Nanobody mutations at a sulfotransferase interface

A phenylalanine in a loop of the target, a sulfotransferase, lay against four side chains of the starting nanobody. All structures and binding effects described here are computed predictions, not experimental findings.

Target sequence: MSSDNSNRIAFLHIPKTAGVSVIDAFVQRLGAESCHAFSSNISEESFKGRRFVSGHVHFGDIQCDAFIFAFVRDPLKQLASHLMWIDHYNQPGYEHELNGFPENIKNEIRMLASVDFSSAKSLDRYFKAIPRDAKIRVIDLQSEMLAFARGSIIEMAPATLAKKAIGNLDRLGFVGLSENLSAEMDTLFDMLNLGPNPVVSQLNSSPSSRKVDITVPNIQRTLRKYVQADLRLYEHVVEKKSNPFGSNRNIFSMLRSFARKYAKT

Starting nanobody: QVQLQESGGGLVQAGGSLRLSCAASGFPYRYHVMGWYRQAPGKEREFVAAIFTTGNAVYADSVKGRFTISRDNAKNTVYLQMNSLKPEDTAVYYCAARSWIVLLEVEYWGQGTQVTVSS

This is the structural model for those sequences.
Amino acid sequence: MSSDNSNRIAFLHIPKTAGVSVIDAFVQRLGAESCHAFSSNISEESFKGRRFVSGHVHFGDIQCDAFIFAFVRDPLKQLASHLMWIDHYNQPGYEHELNGFPENIKNEIRMLASVDFSSAKSLDRYFKAIPRDAKIRVIDLQSEMLAFARGSIIEMAPATLAKKAIGNLDRLGFVGLSENLSAEMDTLFDMLNLGPNPVVSQLNSSPSSRKVDITVPNIQRTLRKYVQADLRLYEHVVEKKSNPFGSNRNIFSMLRSFARKYAKT
Amino acid sequence: QVQLQESGGGLVQAGGSLRLSCAASGFPYRYHVMGWYRQAPGKEREFVAAIFTTGNAVYADSVKGRFTISRDNAKNTVYLQMNSLKPEDTAVYYCAARSWIVLLEVEYWGQGTQVTVSS
């Protein structure tokens, strides 16, 4: 019996891009026994007996041949959602779980406890104060996961980081926009010959009692400083989706909307 | 404290039914994929059923049509209705919750409840 590595599907799951809905769709279509939905790696071993593997892995850590896909999200929404998700572990009643996490993760969570999510200056101090290994799990996370292997500490300009992430997009079978999840999943399933997407996609609110409100202009401006590479990455994907055959009149409308959203820096 | 507490196991004759419950506390239950796994003596733990945050359920082939997973978010409880039980369903049944924190996989497990199906 020949190996069927050409049937392998790998989901590079960037946090807070609606990945649980994506996983649900593949599990519904392929069956739970064909899927490794919560893997710490994407490798020959993780695909043993499985057609679909997903996990929070970096592109540089993928150790096997597969149809690799990812979703990217509006960088401000992704960062805000991720901060709020991390912060919910600071709520009363989580002391046991918090103490059980690896020390670097505990420290990351604890540093958020003193941050005032309504203060742009407090957020700015937080991002400046976190150590480099924590920064790469929060700052420009989408670009970091697409550019490197886990744990890279090489500091580089946002434009350079974005170039590396964008360059690696050409090696993926598909990149989707979380904001258009339903239509993107229909396209992906058609590409994979899996039929219609079986799941109504949704983005869930955070369980944190504290909110990062990206509609507040100085909060938005401050967060933008820490997602410069992701903004370039996201704009590239938006432009690619809007203009697949070259010029497109709608690209000016989309670029104006995108520019207005992020103009205050 | 995070807790997953299974109940409803026991001894039942083949063809019978049981309903397992898993009461969850100390974590944001509705943001986790909830599942049931089982382990027979001398065997590896195996997947039985899961229910996603969307409410969609998935099942191992060996239990499809006989078992139903459901969740009650108001009570923070997940259920496994097991019908048409067979001796090969005999195992310790574990409730589990899956999610992530800062790229680290989060996995909570219950202590398990014994299900024994006599022929």

Numbering is sequential along each chain and follows no antibody scheme. Every mutation was made in the nanobody and compared with the current lead, the best design up to that point.

Round 1 tested p.Val33Lys in CDR1, where valine rested against that phenylalanine, target Phe38. Predicted affinity fell sharply versus the starting design. No reliable bound arrangement emerged, so the cause could only be inferred: a long, charged side chain may have been hard to fit beside the ring.

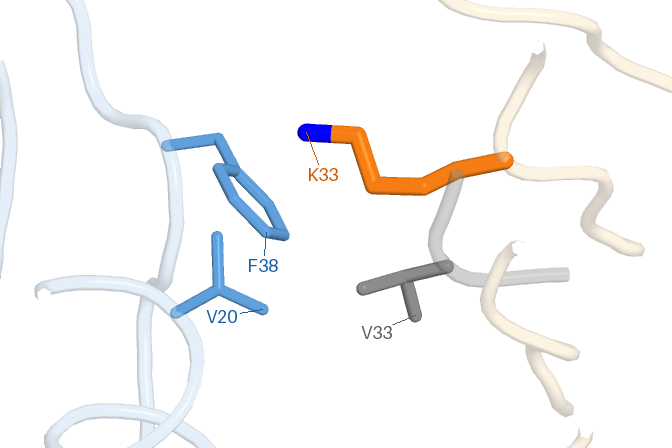
Close-up of p.Val33Lys with target Val20 and Phe38, showing the old side chain in gray, the new one in orange and target residues in blue. Only one of the repeated predictions is pictured each time, with dashes for its possible hydrogen bonds; the text follows the consensus of the predictions, so the two can differ.

Round 2 changed the same Phe38 contact with p.Val33Thr. In short, much worse binding was likely. The complex again could not be modelled with confidence. Threonine is close to valine in shape, and the contacts did not explain so large a loss.

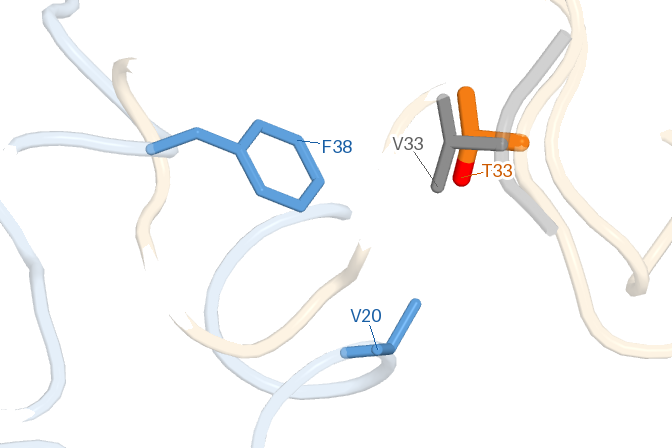
The p.Val33Thr variant laid onto the earlier pose, with target Val20 and Phe38.

Round 3 introduced p.Trp100Ser in CDR3. The tryptophan touched target His13, Phe38 and His56 and made a backbone hydrogen bond to target Trp85. Applied to the current lead, the mutation was predicted to disfavor binding strongly. The nanobody's placement became uncertain, probably because serine could not fill the space among the target's rings.

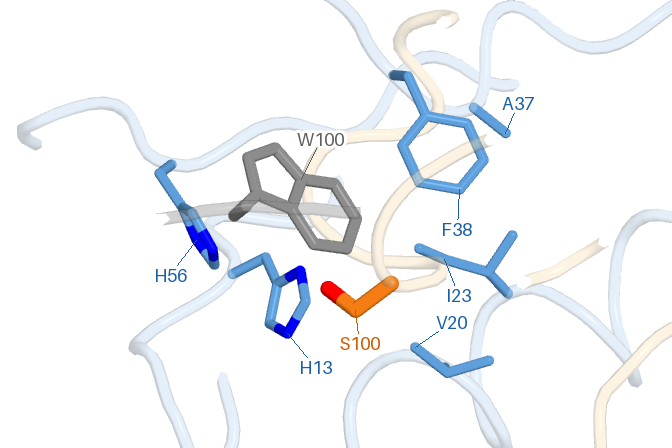
The p.Trp100Ser variant laid onto the earlier pose, with target His13, Phe38 and His56.

Round 4 tested p.Ile101Tyr at a CDR3 residue that sat against target Ile86, Tyr89 and Phe101. The computed effect on binding was highly unfavorable. No dependable complex was obtained; a rigid phenol ring may have been too bulky for a hydrophobic patch that accommodated isoleucine.

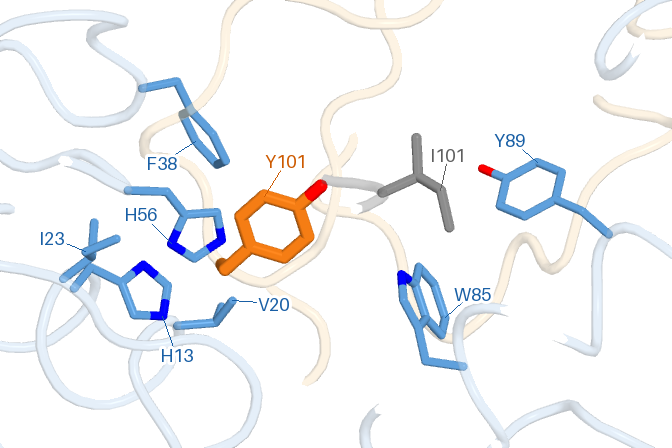
The p.Ile101Tyr variant laid onto the earlier pose, with target Phe38, His56, Trp85 and Tyr89.

Round 5 made p.Val102Leu in CDR3, where valine contacted target Ile86, Ile105 and Arg137. Predicted affinity improved, and the variant became the current lead. Leucine kept those partners and also reached target Glu108, suggesting that its extra carbon filled this helical surface more completely.

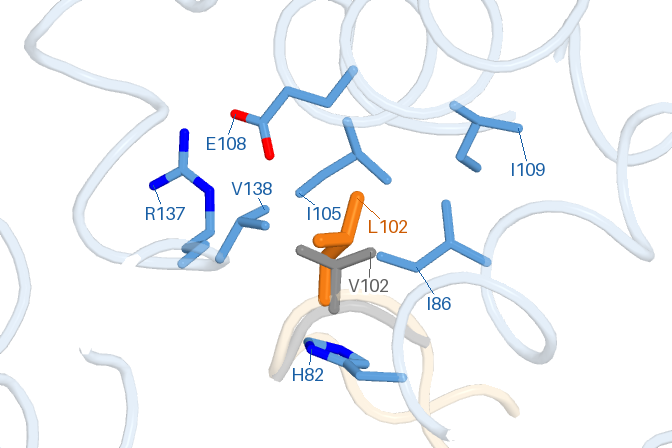
Close-up of p.Val102Leu with target Ile86, Ile105, Glu108 and Arg137.

Round 6 tested p.Trp100Glu, replacing the indole that lay against target His13, Phe38 and His56. In brief, binding was expected to be far worse. As with serine, no trustworthy pose was found. Both results pointed to a need for a large aromatic surface, and burying a carboxylate may have added a further cost.

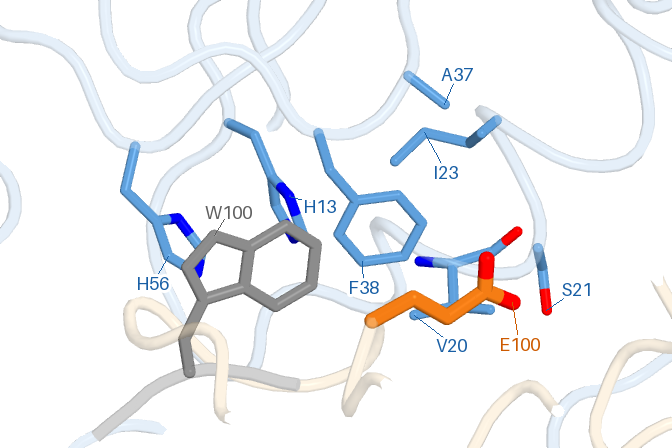
The p.Trp100Glu variant laid onto the earlier pose, with target His13, Phe38 and His56.

Round 7 introduced p.Glu105Leu at another CDR3 neighbor of target Phe38. In the current lead, it was predicted to favor binding strongly, and it was carried forward. Leucine touched the same ring, so the gain plausibly came from giving a nonpolar partner a hydrocarbon neighbor in place of a charge. Shifts elsewhere may also have contributed. Nanobody His32 gained a hydrogen bond to target Glu97, which nanobody Phe27 now also touched, and nanobody Val2 replaced Gln1 in packing against target His96. Nanobody Pro28 and Tyr31 lost contact with target His88 and Ser206, respectively.

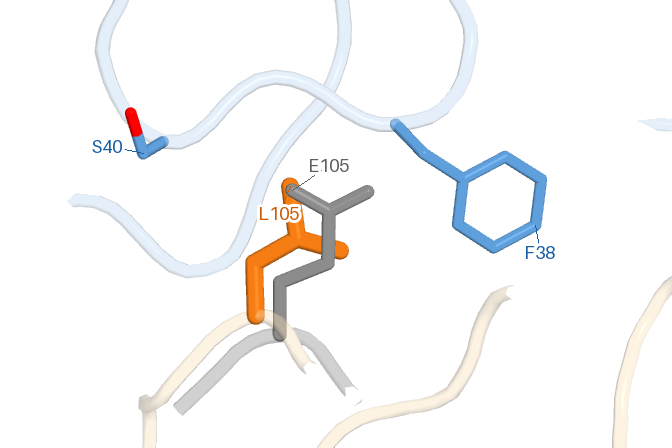
Close-up of p.Glu105Leu with target Phe38 and Ser40.

Round 8 tested p.Leu103Arg in CDR3, where leucine lay among target Pro15, His56, Arg137 and Met145. The modelled effect on binding was unfavorable. Arginine gave up Pro15, reached target Leu141 and hydrogen-bonded to target His58, but it also brought its positive charge close to target Arg137. Repulsion and the cost of partly burying that charge probably outweighed the new bond.

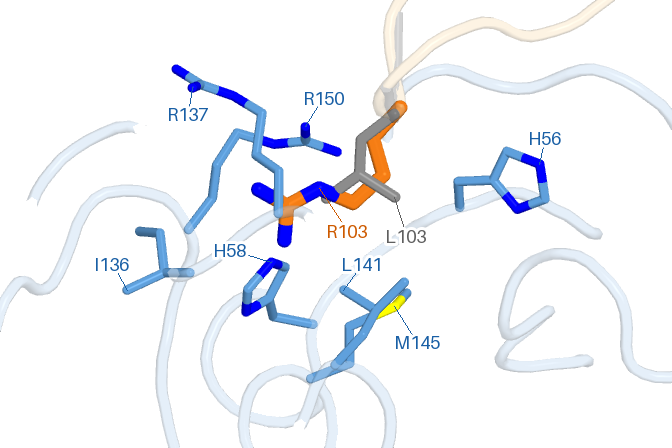
Close-up of p.Leu103Arg with target His56, His58, Arg137, Leu141 and Met145.

Round 9 applied p.Leu102Tyr to the leucine adopted earlier, which touched target Ile86, Ile105, Glu108 and Arg137. Predicted affinity diminished versus the current lead. Tyrosine kept the same partners, but neighboring nanobody Leu103 lost its contact with target Arg137. The site seemed to reward the small step up from valine to leucine, whereas a ring may have displaced the loop.

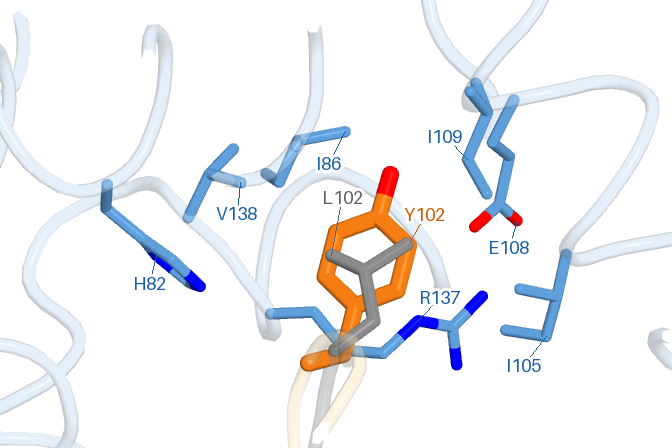
Close-up of p.Leu102Tyr with target Ile86, Ile105, Glu108 and Arg137.

Round 10 moved to CDR2 with p.Val58Tyr, where valine in the current lead touched only target Val27. Put briefly, better binding was likely, and this variant became the current lead. Tyrosine lay along target Asp24, Val27 and Gln28 and hydrogen-bonded to both the side chain and the backbone of Asp24. Its ring presumably covered more of the helix while bringing a hydroxyl within reach of polar partners.

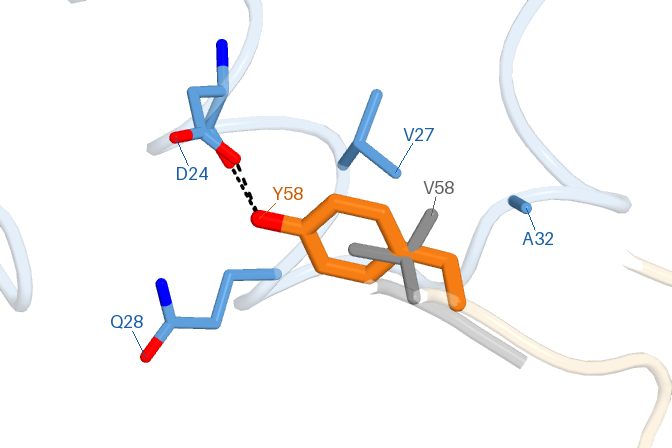
Close-up of p.Val58Tyr with target Asp24, Val27 and Gln28.

Round 11 returned to the CDR1 valine beside target Phe38 with p.Val33Ser. Applied to the current lead, it was predicted to be roughly neutral for binding and was not kept. Serine still touched Phe38, and nanobody Phe52 gained a contact with target Val27. The contrast with threonine argued against a simple need for a nonpolar residue. The mutations adopted since then may have made the position more tolerant, although that was not tested directly.

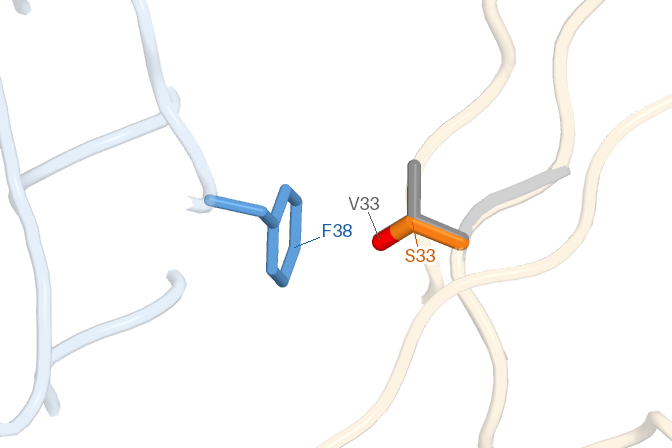
Close-up of p.Val33Ser with target Phe38.

Round 12 tested p.Arg98Phe in CDR3, where arginine also leaned on target Phe38. It had no clear effect on predicted binding, and the current lead stood. Phenylalanine made the same contact, suggesting that either side chain offered an adequate surface to the ring.

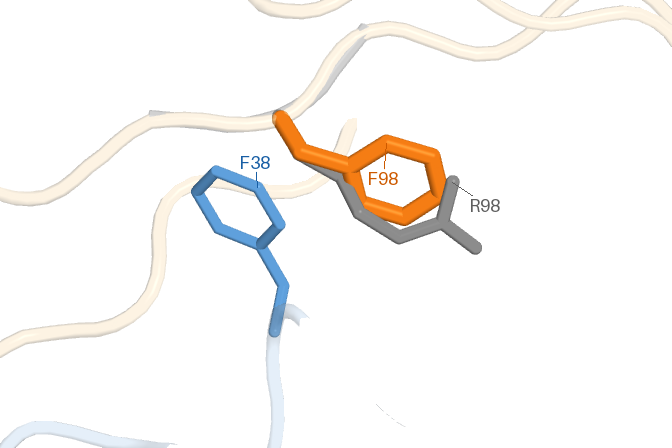
Close-up of p.Arg98Phe with target Phe38.

Round 13 introduced p.Val33Ile, adding one carbon to the valine against target Phe38. Predicted affinity stayed near that of the current lead, so valine remained. Isoleucine preserved the contact, and nanobody Phe52 now also touched Phe38. Together with serine, this implied that modest size changes mattered little in this background.

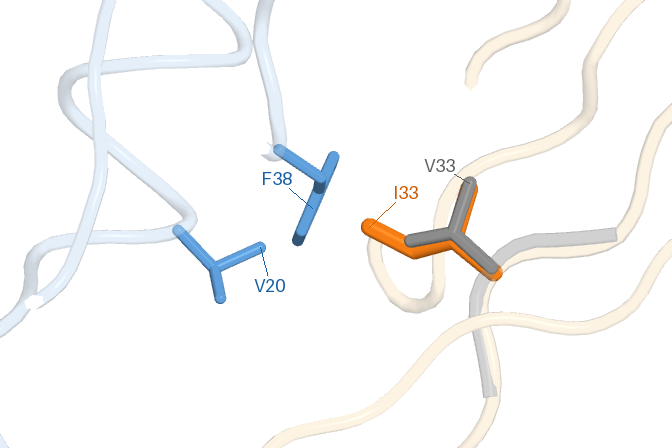
Close-up of p.Val33Ile with target Val20 and Phe38.

Round 14 made p.Pro28Gln in CDR1, where proline rested on target Tyr94. In short, binding was likely unchanged, and the mutation was set aside. Glutamine met the same tyrosine, so the contact apparently did not depend on proline's rigid ring.

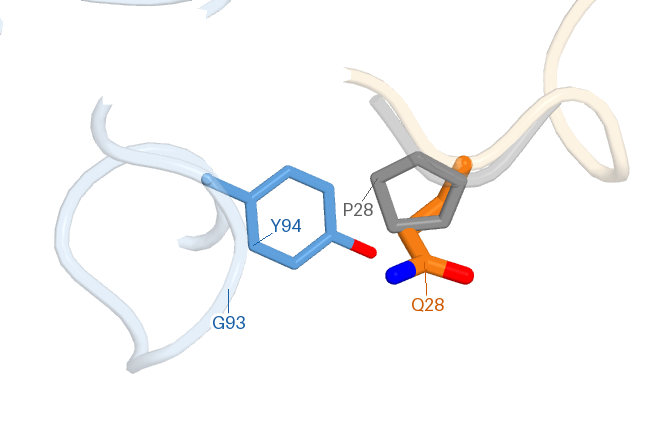
Close-up of p.Pro28Gln with target Gly93 and Tyr94.

Round 15 tested p.Gly26Ile at a CDR1 glycine that only grazed target Gly93, His96 and Glu97. In the current lead, it was computed to be about neutral for binding and was not adopted. Isoleucine settled against His96, while nanobody Gln1 lost a backbone hydrogen bond to that residue and nanobody Val2 lost contact with Glu97. The gain and losses may have cancelled.

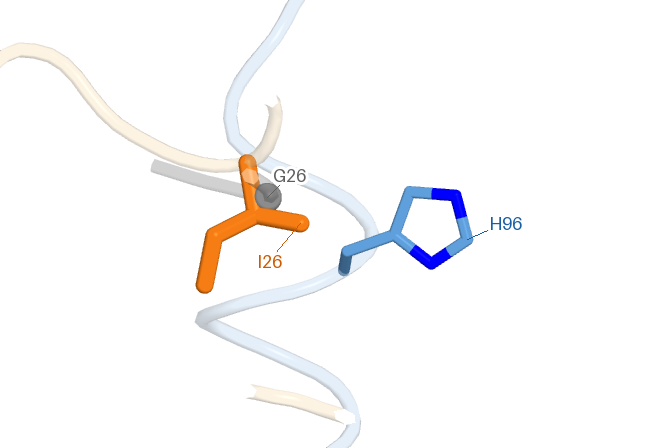
Close-up of p.Gly26Ile with target His96.

The best design overall was p.Val58Tyr + p.Val102Leu + p.Glu105Leu. It had a confidently modelled interface and was predicted to bind far better than the starting nanobody.

Final nanobody: QVQLQESGGGLVQAGGSLRLSCAASGFPYRYHVMGWYRQAPGKEREFVAAIFTTGNAYYADSVKGRFTISRDNAKNTVYLQMNSLKPEDTAVYYCAARSWILLLLVEYWGQGTQVTVSS

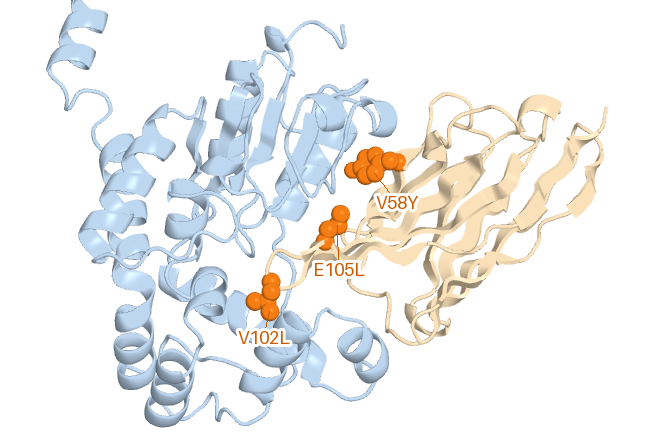
The whole final complex, with the target in pale blue, the nanobody in pale orange and the side chains of p.Val58Tyr + p.Val102Leu + p.Glu105Leu as orange spheres.

Against this target, the predictions favored a largely hydrophobic CDR3. It placed nanobody Trp100 against target Phe38 and His56, isoleucine at 101 and leucine at 102 against target Ile86 and Ile105, leucine at 103 beside target Arg137 and Met145, and leucine at 105 on target Phe38. In CDR2, they favored a tyrosine at 58 able to hydrogen-bond to target Asp24. Nanobody positions 26, 28 and 98 each tolerated the one replacement tried, while valine was the safest choice at 33, which accepted serine and isoleucine in the improved design but neither lysine nor threonine in the starting one. The predictions disfavored small or acidic residues at nanobody position 100, tyrosine at 101 or 102, a positive charge at 103 and glutamate at 105.